Target, a cupredoxin-like domain-containing protein from Alicyclobacillus: MFQRQARTWPRLAAAAAAVWLGAAMAPQAAAHAATVSYRVVTNEITAKQADGSEKQVYRFDPAVYVATEGDDVELHLFGLKGHDHPFVLEGYNLKGVVHRNEETVLRFQADKPGFFRLLCTAHADAAHEGPMEAYLVVVPKRG

Starting design, a helical minibinder of 63 residues: GRSLEEILREFFEATALQGLITLEEFKRMARESKMGKENPEEMERVLEKLKKSPAFQEVKKRQ

Backbone model:
């Protein structure tokens, strides 16, 4: 009986390996992507107002993330202060929520250069204990 | 009053950008970005705010 199934050393495995190796081959993969990683907390600042009252302001700490075009980016967002922090990374159209006492990891490839705002939509402006924002700066790849 | 150009230079010098692009490329990228074209005053405000953050200081020390 002729066995044309993928179980013979496996043209499927070799095809999968060839696709993987073709993508990962050194001459073809001269655009090696680095992985940049940031550990971020949601933080709360108490600001004393001129009338003696107190106001809570939420922020991301750190609030600047730098990557090169083509990098893999990991933002490890930990819910230190506040409850839920729904967020959007503008320009990359990535969304998520940072839950209190939990880590949310945002993983993506920085495939376009520019300045991109990470915004907590629950704290988008001064009237809502914000703006709770940070910025991803993606620089163009050289050459 | 510092100019946007001076603010951009100070931000550039305080971050890991010096090893990645030239200052002139960074200035052009900033001016040609959506924020830089549509609201350069907001860009100035944001860069000044970010330069003062503890995370910004930490990145500088790792240089």
């Amino acid at each position: 009986m002729f066995q044309r199934q993928a179980r013979t050393w496996p043209r499927l495995a070799a095809a999968a390996a060839a696709v993987w190796l073709g993508a990962a081959m050194a001459p073809q993969a001269a655009a090696h992507a680095a992985t940049v990683s940031y550990r971020v907390v949601t933080n709360e600042i108490t600001a004393k107002q001129a009338d003696g009252s107190e106001k809570q302001v939420y922020r991301f700490d750190p609030a600047v993330y730098v990557a090169t075009e083509g990098d893999d980016v990991e933002l490890h967002l930990f819910g230190l202060k506040g409850h839920d922090h729904p967020f959007v990374l503008e320009g990359y159209n990535l969304k998520g929520v940072v839950h209190r006492n939990e880590e949310t990891v945002l993983r993506f490839q920085a495939d376009k250069p520019g300045f991109f705002r990470l915004l907590c939509t629950a704290h988008a402006d001064a009237a809502h204990e914000g703006p709770m924002e940070a910025y991803l700066v993606v620089v163009p790849k050289r050459g | 009053g510092r100019s946007l150009e001076e603010i951009l230079r100070e931000f550039f010098e305080a971050t890991a950008l010096q090893g990645l692009i030239t200052l002139e490329e960074f200035k052009r990228m900033a001016r040609e970005s959506k924020m830089g074209k549509e609201n350069p005053e907001e860009m100035e405000r944001v860069l000044e705010k970010l330069k003062k953050s503890p995370a910004f200081q930490e990145v500088k020390k790792r240089q």

The site of interest lay mostly on the target's β-strands. It combined nonpolar and aromatic residues, including Val64, Val66, Phe115, Tyr135, Val137 and Val139, with charged ones: Arg59, Asp61, Arg117 and Glu133 in strands, and Glu90 and Arg142 in loops. All structures and binding outcomes described here were computed, not measured. The starting design could not be placed on the target with confidence.

## Mutant 1: F26Y

F26Y was worth a look, because it was predicted to impair binding relative to the starting design. It added a hydroxyl to an aromatic ring in the binder's second helix. Neither version had a dependable position on the target, so contacts could not explain the loss.

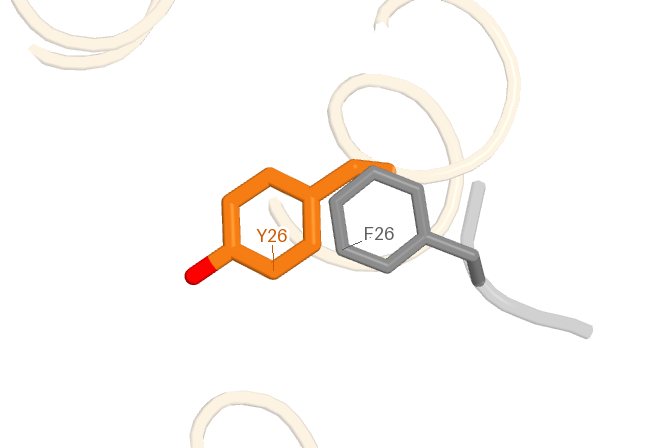
F26Y, with the earlier binder overlaid on the mutant's pose, the old side chain gray and the new one orange; target residues, blue in other close-ups, were too distant to draw. The close-ups each come from a single predicted structure, whose polar contacts are dashed; the description keeps to bonds found in a majority of the models.

## Mutant 2: L17D, L20Q and M43D

In the variant with L17D, L20Q and M43D, predicted recognition of the target was poorer. Nonpolar side chains in the binder's first helix, the following loop and the fourth helix all became polar or charged. Such changes can weaken a small protein's core, but the cause here was unresolved.

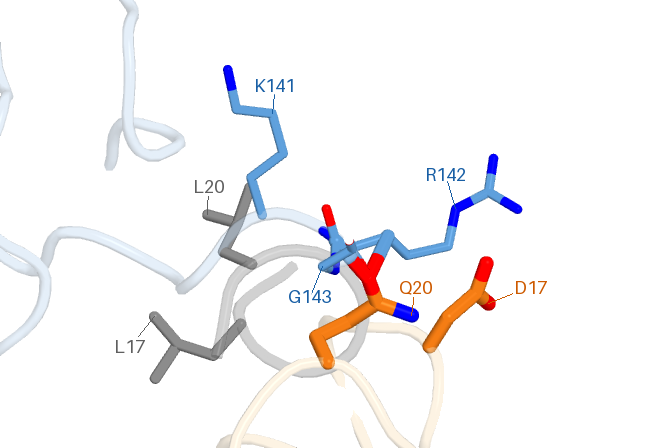
L20Q and L17D with target Lys141, Arg142 and Gly143, the earlier binder overlaid on the mutant's pose.

## Mutant 3: S33N, L47M and A55V

Binding after S33N, L47M and A55V was predicted to be weaker. The substitutions enlarged a polar loop residue, put a more flexible side chain in the fourth helix and introduced valine, a poorer helix former than alanine, into the fifth. No reliable interface emerged to show which mattered.

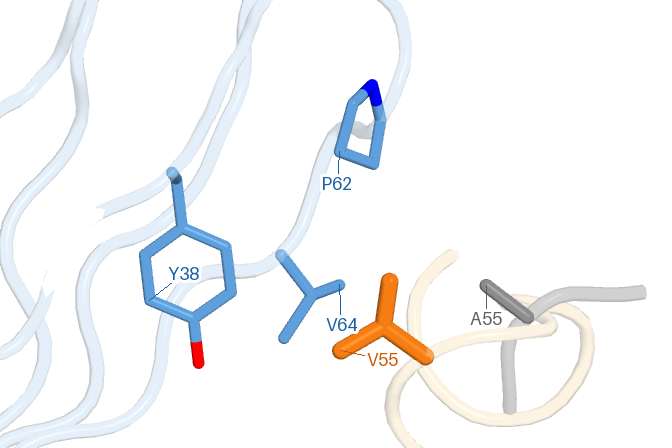
A55V with target Tyr38, Pro62 and Val64, shown in the mutant's pose.

## Mutant 4: M29L, A30K and L50F

Following M29L, A30K and L50F, the modelled complex was less stable. The binder's second helix gained a branched side chain and a positive charge, and its fourth gained an aromatic ring. Its placement stayed uncertain, and no single substitution could be blamed.

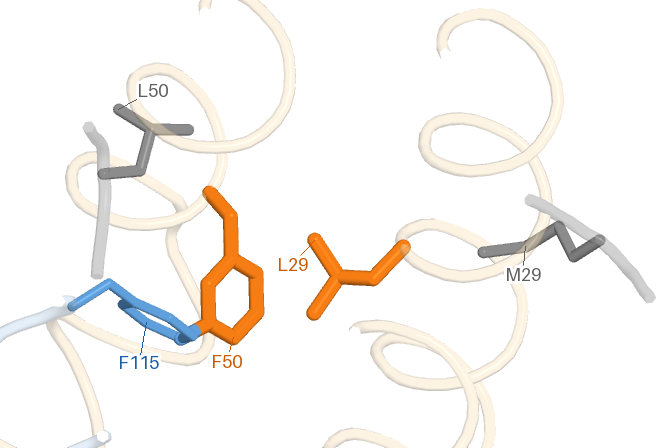
M29L and L50F with target Phe115, shown in the mutant's pose.

## Mutant 5: M29G

M29G impaired predicted binding to the target. Glycine offers no side chain for packing and tends to loosen helices, so it may have unsettled the binder's second helix. There were no trustworthy contacts against which to check that idea.

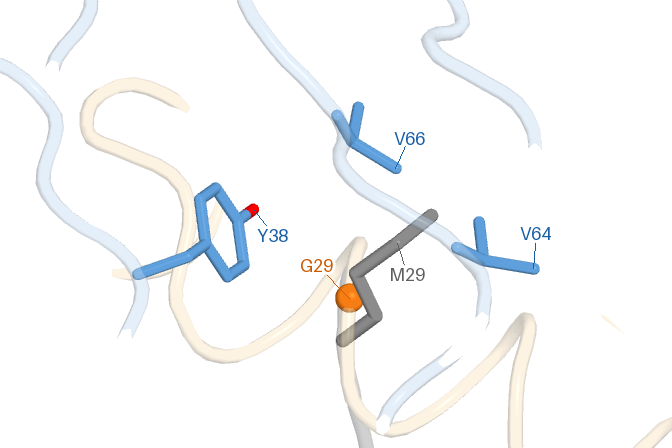
M29G with target Tyr38, Val64 and Val66, shown in the mutant's pose.

## Mutant 6: M29L

In the M29L variant, computed recognition of the target was poorer. Leucine is nonpolar and suits helices, so helix loosening alone could not account for both this result and that of glycine. Together they suggested that methionine's long, flexible side chain was useful at position 29.

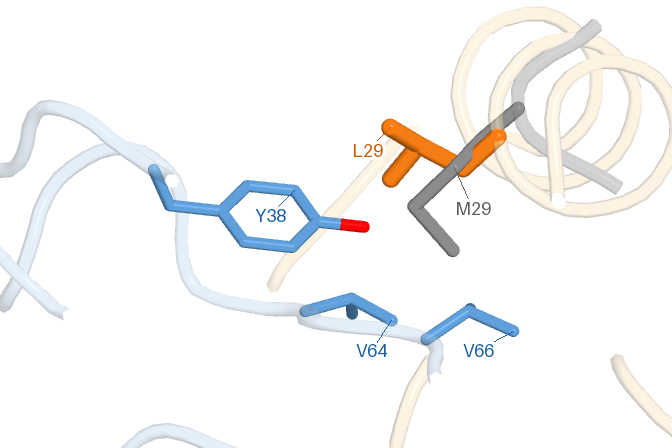
M29L with target Tyr38, Val64 and Val66, shown in the mutant's pose.

## Mutant 7: S33K, M35F and L50Y

Binding after S33K, M35F and L50Y was expected to be weaker. A small loop residue became long and positively charged, while the binder's third and fourth helices acquired aromatic rings. The added bulk produced no well-defined interface, leaving the loss unexplained.

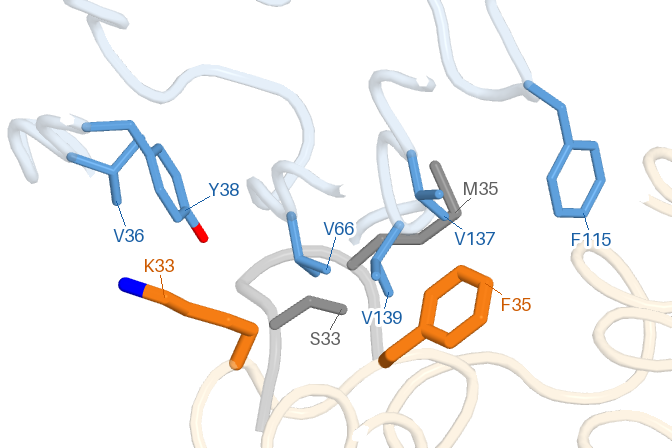
M35F and S33K with target Val36, Tyr38, Val66, Phe115, Val137 and Val139, shown in the mutant's pose.

## Mutant 8: S33Y

Following S33Y, the complex was predicted to be less stable. Unlike the earlier replacements of binder Ser33, this one came alone, so the loss belonged to that position. A large ring may have suited the loop poorly, although the binder's placement was too uncertain to reveal why.

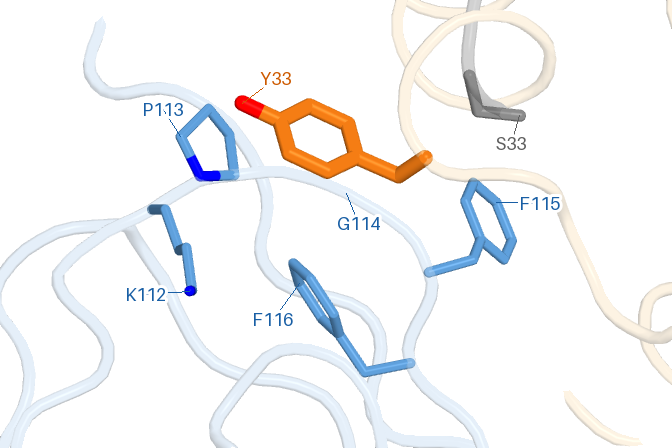
S33Y with target Lys112, Pro113, Gly114, Phe115 and Phe116.

## Mutant 9: A30I and L47F

A30I and L47F together left predicted binding about where it was. Both enlarged nonpolar side chains, in the binder's second and fourth helices, without settling it on the target. Each might have been neutral, or their effects might have cancelled. The starting sequence remained the best design so far.

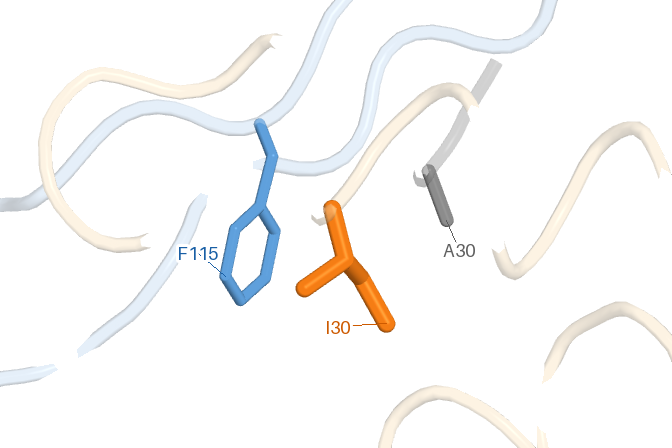
A30I with target Phe115.

## Mutant 10: K37R and L47F

In the variant with K37R and L47F, predicted recognition of the target was far better. The binder now had a credible position on the target, yet neither Arg37 in its third helix nor Phe47 in its fourth touched the target consistently.

Their contacts therefore did not explain the gain. An indirect effect was plausible, such as firmer packing among the binder's helices that held its binding face in shape. L47F had also appeared in the previous mutant, but alongside A30I, so neither substitution had been isolated. Both were carried forward in the new best design so far.

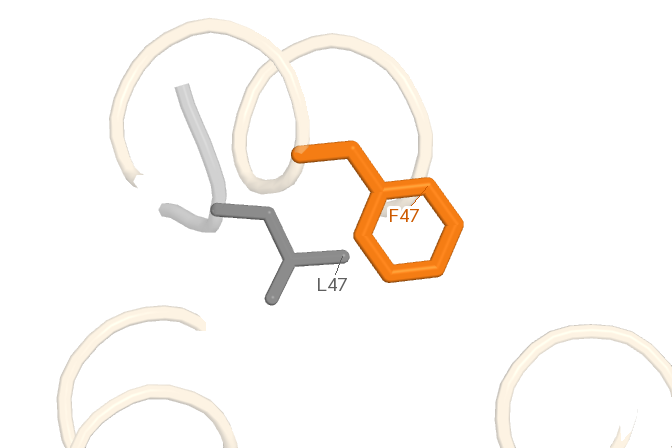
L47F, with the earlier binder overlaid on the mutant's pose and no target residue near enough to draw.

## Mutant 11: R2M and G19D

Binding after R2M and G19D was predicted to be far weaker. In the best design so far, binder Arg2 only grazed target Ala63 and Glu133, while the backbone of binder Gly19 formed a hydrogen bond with target Arg142. The mutant no longer had a reliable placement.

An aspartate near an arginine might look attractive, but replacing a loop glycine also restricts the shapes that the backbone can take. That restriction or the loss of Arg2 could have been responsible, and neither substitution was kept.

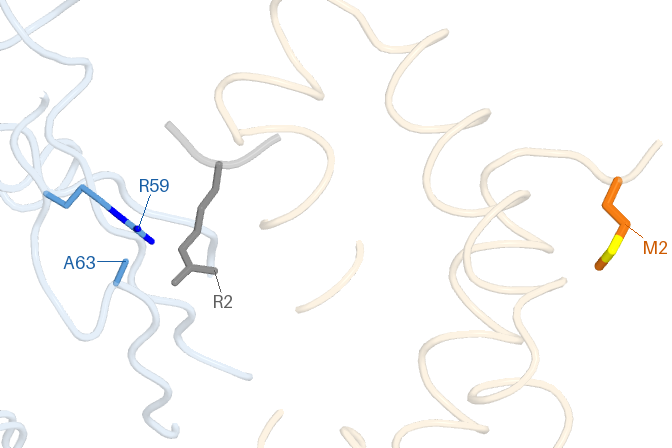
R2M with target Arg59 and Ala63, the mutant overlaid on the earlier design's pose.

## Mutant 12: G19A

Following G19A, the modelled complex was far less stable. Adding just a methyl group to the residue whose backbone had bonded to target Arg142 left the binder without a dependable position. Glycine can adopt backbone angles that are costly for other residues, and this loop probably needed that freedom. The same reasoning fitted the aspartate in the previous mutant, and Gly19 was retained.

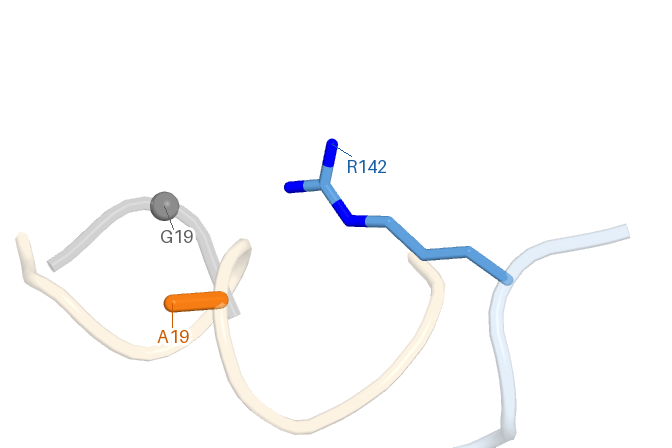
G19A with target Arg142, the mutant overlaid on the earlier design's pose.

## Mutant 13: T15L and S33M

T15L and S33M deserved a look, because together they greatly impaired predicted binding. Thr15, in the binder's first helix, had rested against target Val66 and Val139, and binder Ser33 against target Phe115. With the replacements, the interface could no longer be defined.

Larger nonpolar side chains would seem a natural match for such partners, but they help only where there is room. Crowding at either position was a possible cause, and the pair was dropped.

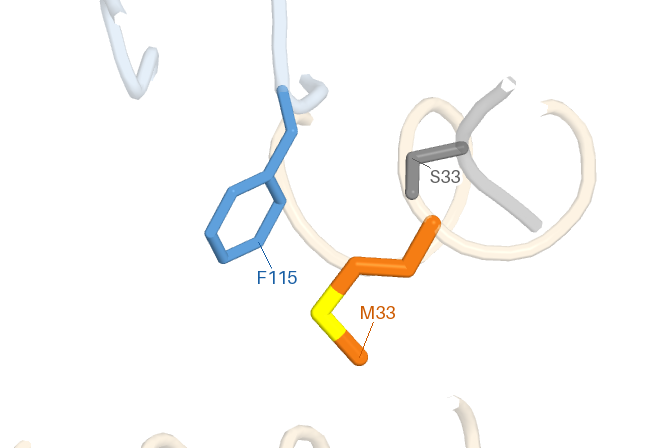
S33M with target Phe115, the mutant overlaid on the earlier design's pose.

## Mutant 14: K27E, K34A and F56W

In the variant with K27E, K34A and F56W, computed recognition of the target was far better. Binder positions 27 and 56 made no lasting contact with the target before or after. Lys34, in the third helix, had formed a salt bridge with target Glu90 but also sat near the positive charge of target Arg117. Ala34 gave up the salt bridge and packed against Arg117 instead, so relief from repulsion may have outweighed the lost attraction.

Elsewhere, binder Arg2 came to lie against target Arg59, formed a hydrogen bond to the backbone of Phe60 and made a salt bridge with Asp61. Binder Leu8 lost contact with target Phe115, and binder Phe11 with target Val64 and Tyr135. K34A offered the most direct explanation but was never tested alone. All three substitutions joined K37R and L47F in the best design so far.

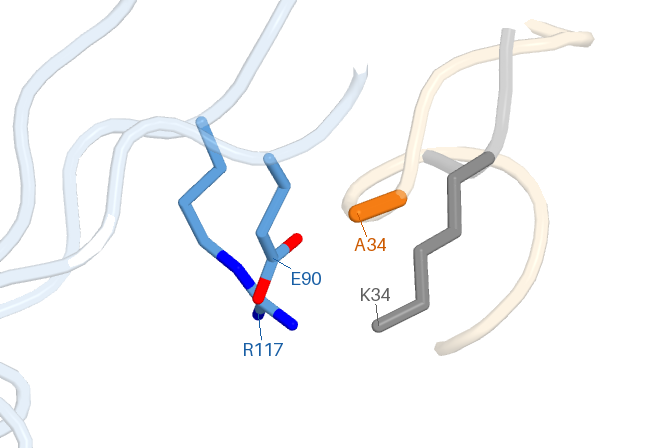
K34A with target Glu90 and Arg117.

## Mutant 15: E25D and S33W

Binding after E25D and S33W was predicted to be much weaker. The shorter Asp25 in the binder's second helix kept the salt bridge that Glu25 had made with target Arg142. Binder Trp33 reached target Tyr135 as well as Phe115, which serine had already touched.

However, the binder shifted on the target. Its Phe11 gained contact with target Tyr135, and its Met29 with target Phe115 and Pro140, while its Arg2 lost the interactions with target Arg59, Phe60 and Asp61. The extra packing apparently did not make up for the disturbance, and the pair was not kept.

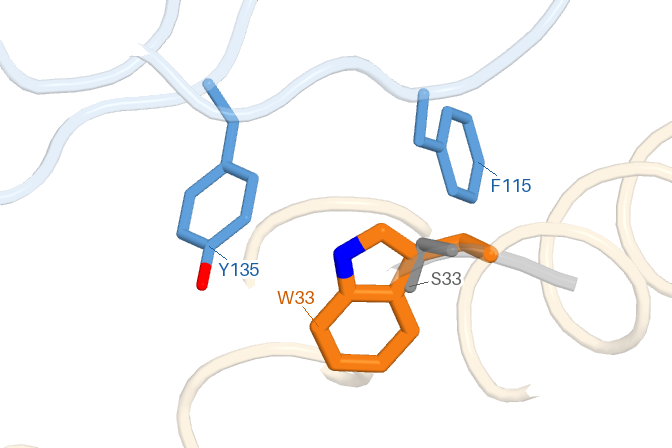
S33W, in the double mutant, with target Phe115 and Tyr135.

## Mutant 16: S33W

Following S33W alone, the computed complex was far less stable. Trp33 again lay against target Phe115 and Tyr135, the binder again shifted, and its Phe11 and Met29 made the same gains. Binder Arg2 lost its packing against target Arg59 and its hydrogen bond to the Phe60 backbone.

The tryptophan was thus enough to cause a large loss without E25D. Its bulk probably pushed the binder out of a better position, consistent with the losses in every mutant that had enlarged Ser33. Serine stayed in place.

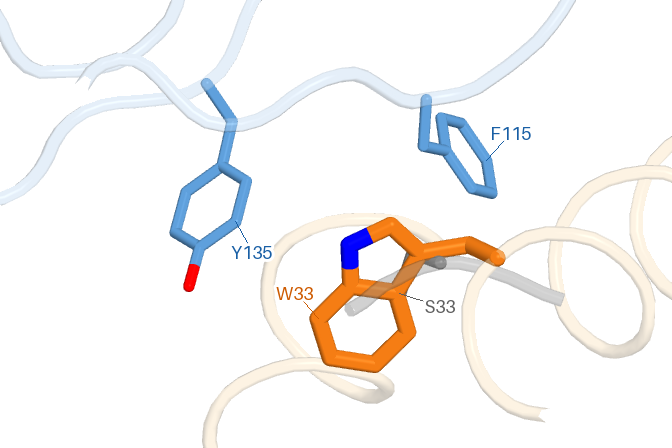
S33W alone with target Phe115 and Tyr135.

## Mutant 17: F11I

F11I was worth a look, because it greatly improved predicted binding. Phe11, in the binder's first helix, had contacted target Phe115 and Val137. Ile11 kept those partners and also reached target Val64 and Tyr135.

In the binder's second helix, Phe26, Met29 and Ala30 now settled against target Phe115, while Met35 in the third helix lost contact with that ring. The compact, branched isoleucine probably fitted the strand surface better than a rigid phenyl ring, letting the second helix approach. The substitution was carried forward.

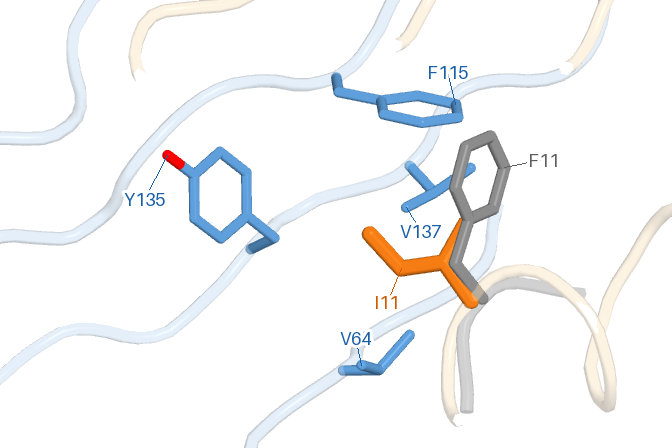
F11I with target Val64, Phe115, Tyr135 and Val137.

## What this target wants from a binder

The best design overall combined F11I, K27E, K34A, K37R, L47F and F56W: GRSLEEILREIFEATALQGLITLEEFERMARESAMGRENPEEMERVFEKLKKSPAWQEVKKRQ

It was predicted to bind far better than the starting design, and its interface was modelled with confidence.

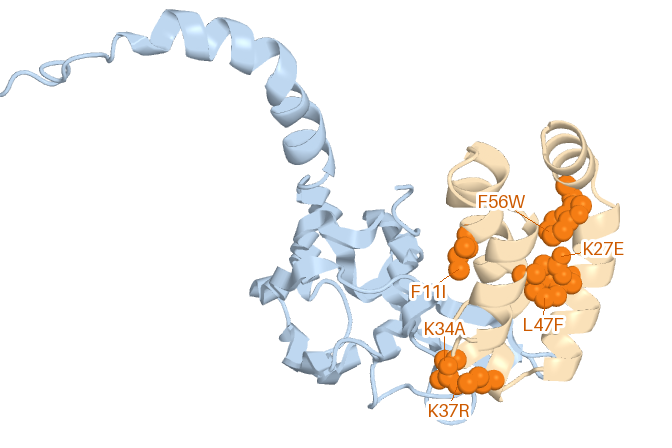
The whole final complex, with the target pale blue, the binder pale orange and side chains that differ from the start as orange spheres.

The predictions favored closely fitted nonpolar packing around target Phe115 and Tyr135, with a branched aliphatic residue, Ile11, at its center. Binder Phe26 and the flexible Met29 covered Phe115 together with the small Ala30 and Ser33. Binder Ile7 and Met35 lay against Tyr135, with Met35 adding a backbone hydrogen bond. Binder Thr15 and Ile21 extended the packing to target Val66 and Val139, respectively.

Around this patch, the favored design complemented the target's charges. Binder Arg2 paired with target Asp61 and bonded to the Phe60 backbone, despite the like charge of nearby Arg59. Binder Glu25 and Glu38 paired with target Arg142 and Arg117, respectively, and the neutral Ala34 also rested on Arg117. Glycine was preferred at binder position 19, in the loop that held target Arg142 through the backbone of Leu20. Binder Glu27, Arg37, Phe47 and Trp56 arrived in favorable combinations but made no steady target contacts, so their individual value remained unknown.

The predictions argued against replacing Gly19, enlarging Ser33 and, less certainly, placing a positive charge beside target Arg117. On this surface, they favored side chains small enough to let the helices pack closely while the surrounding polar contacts stayed intact.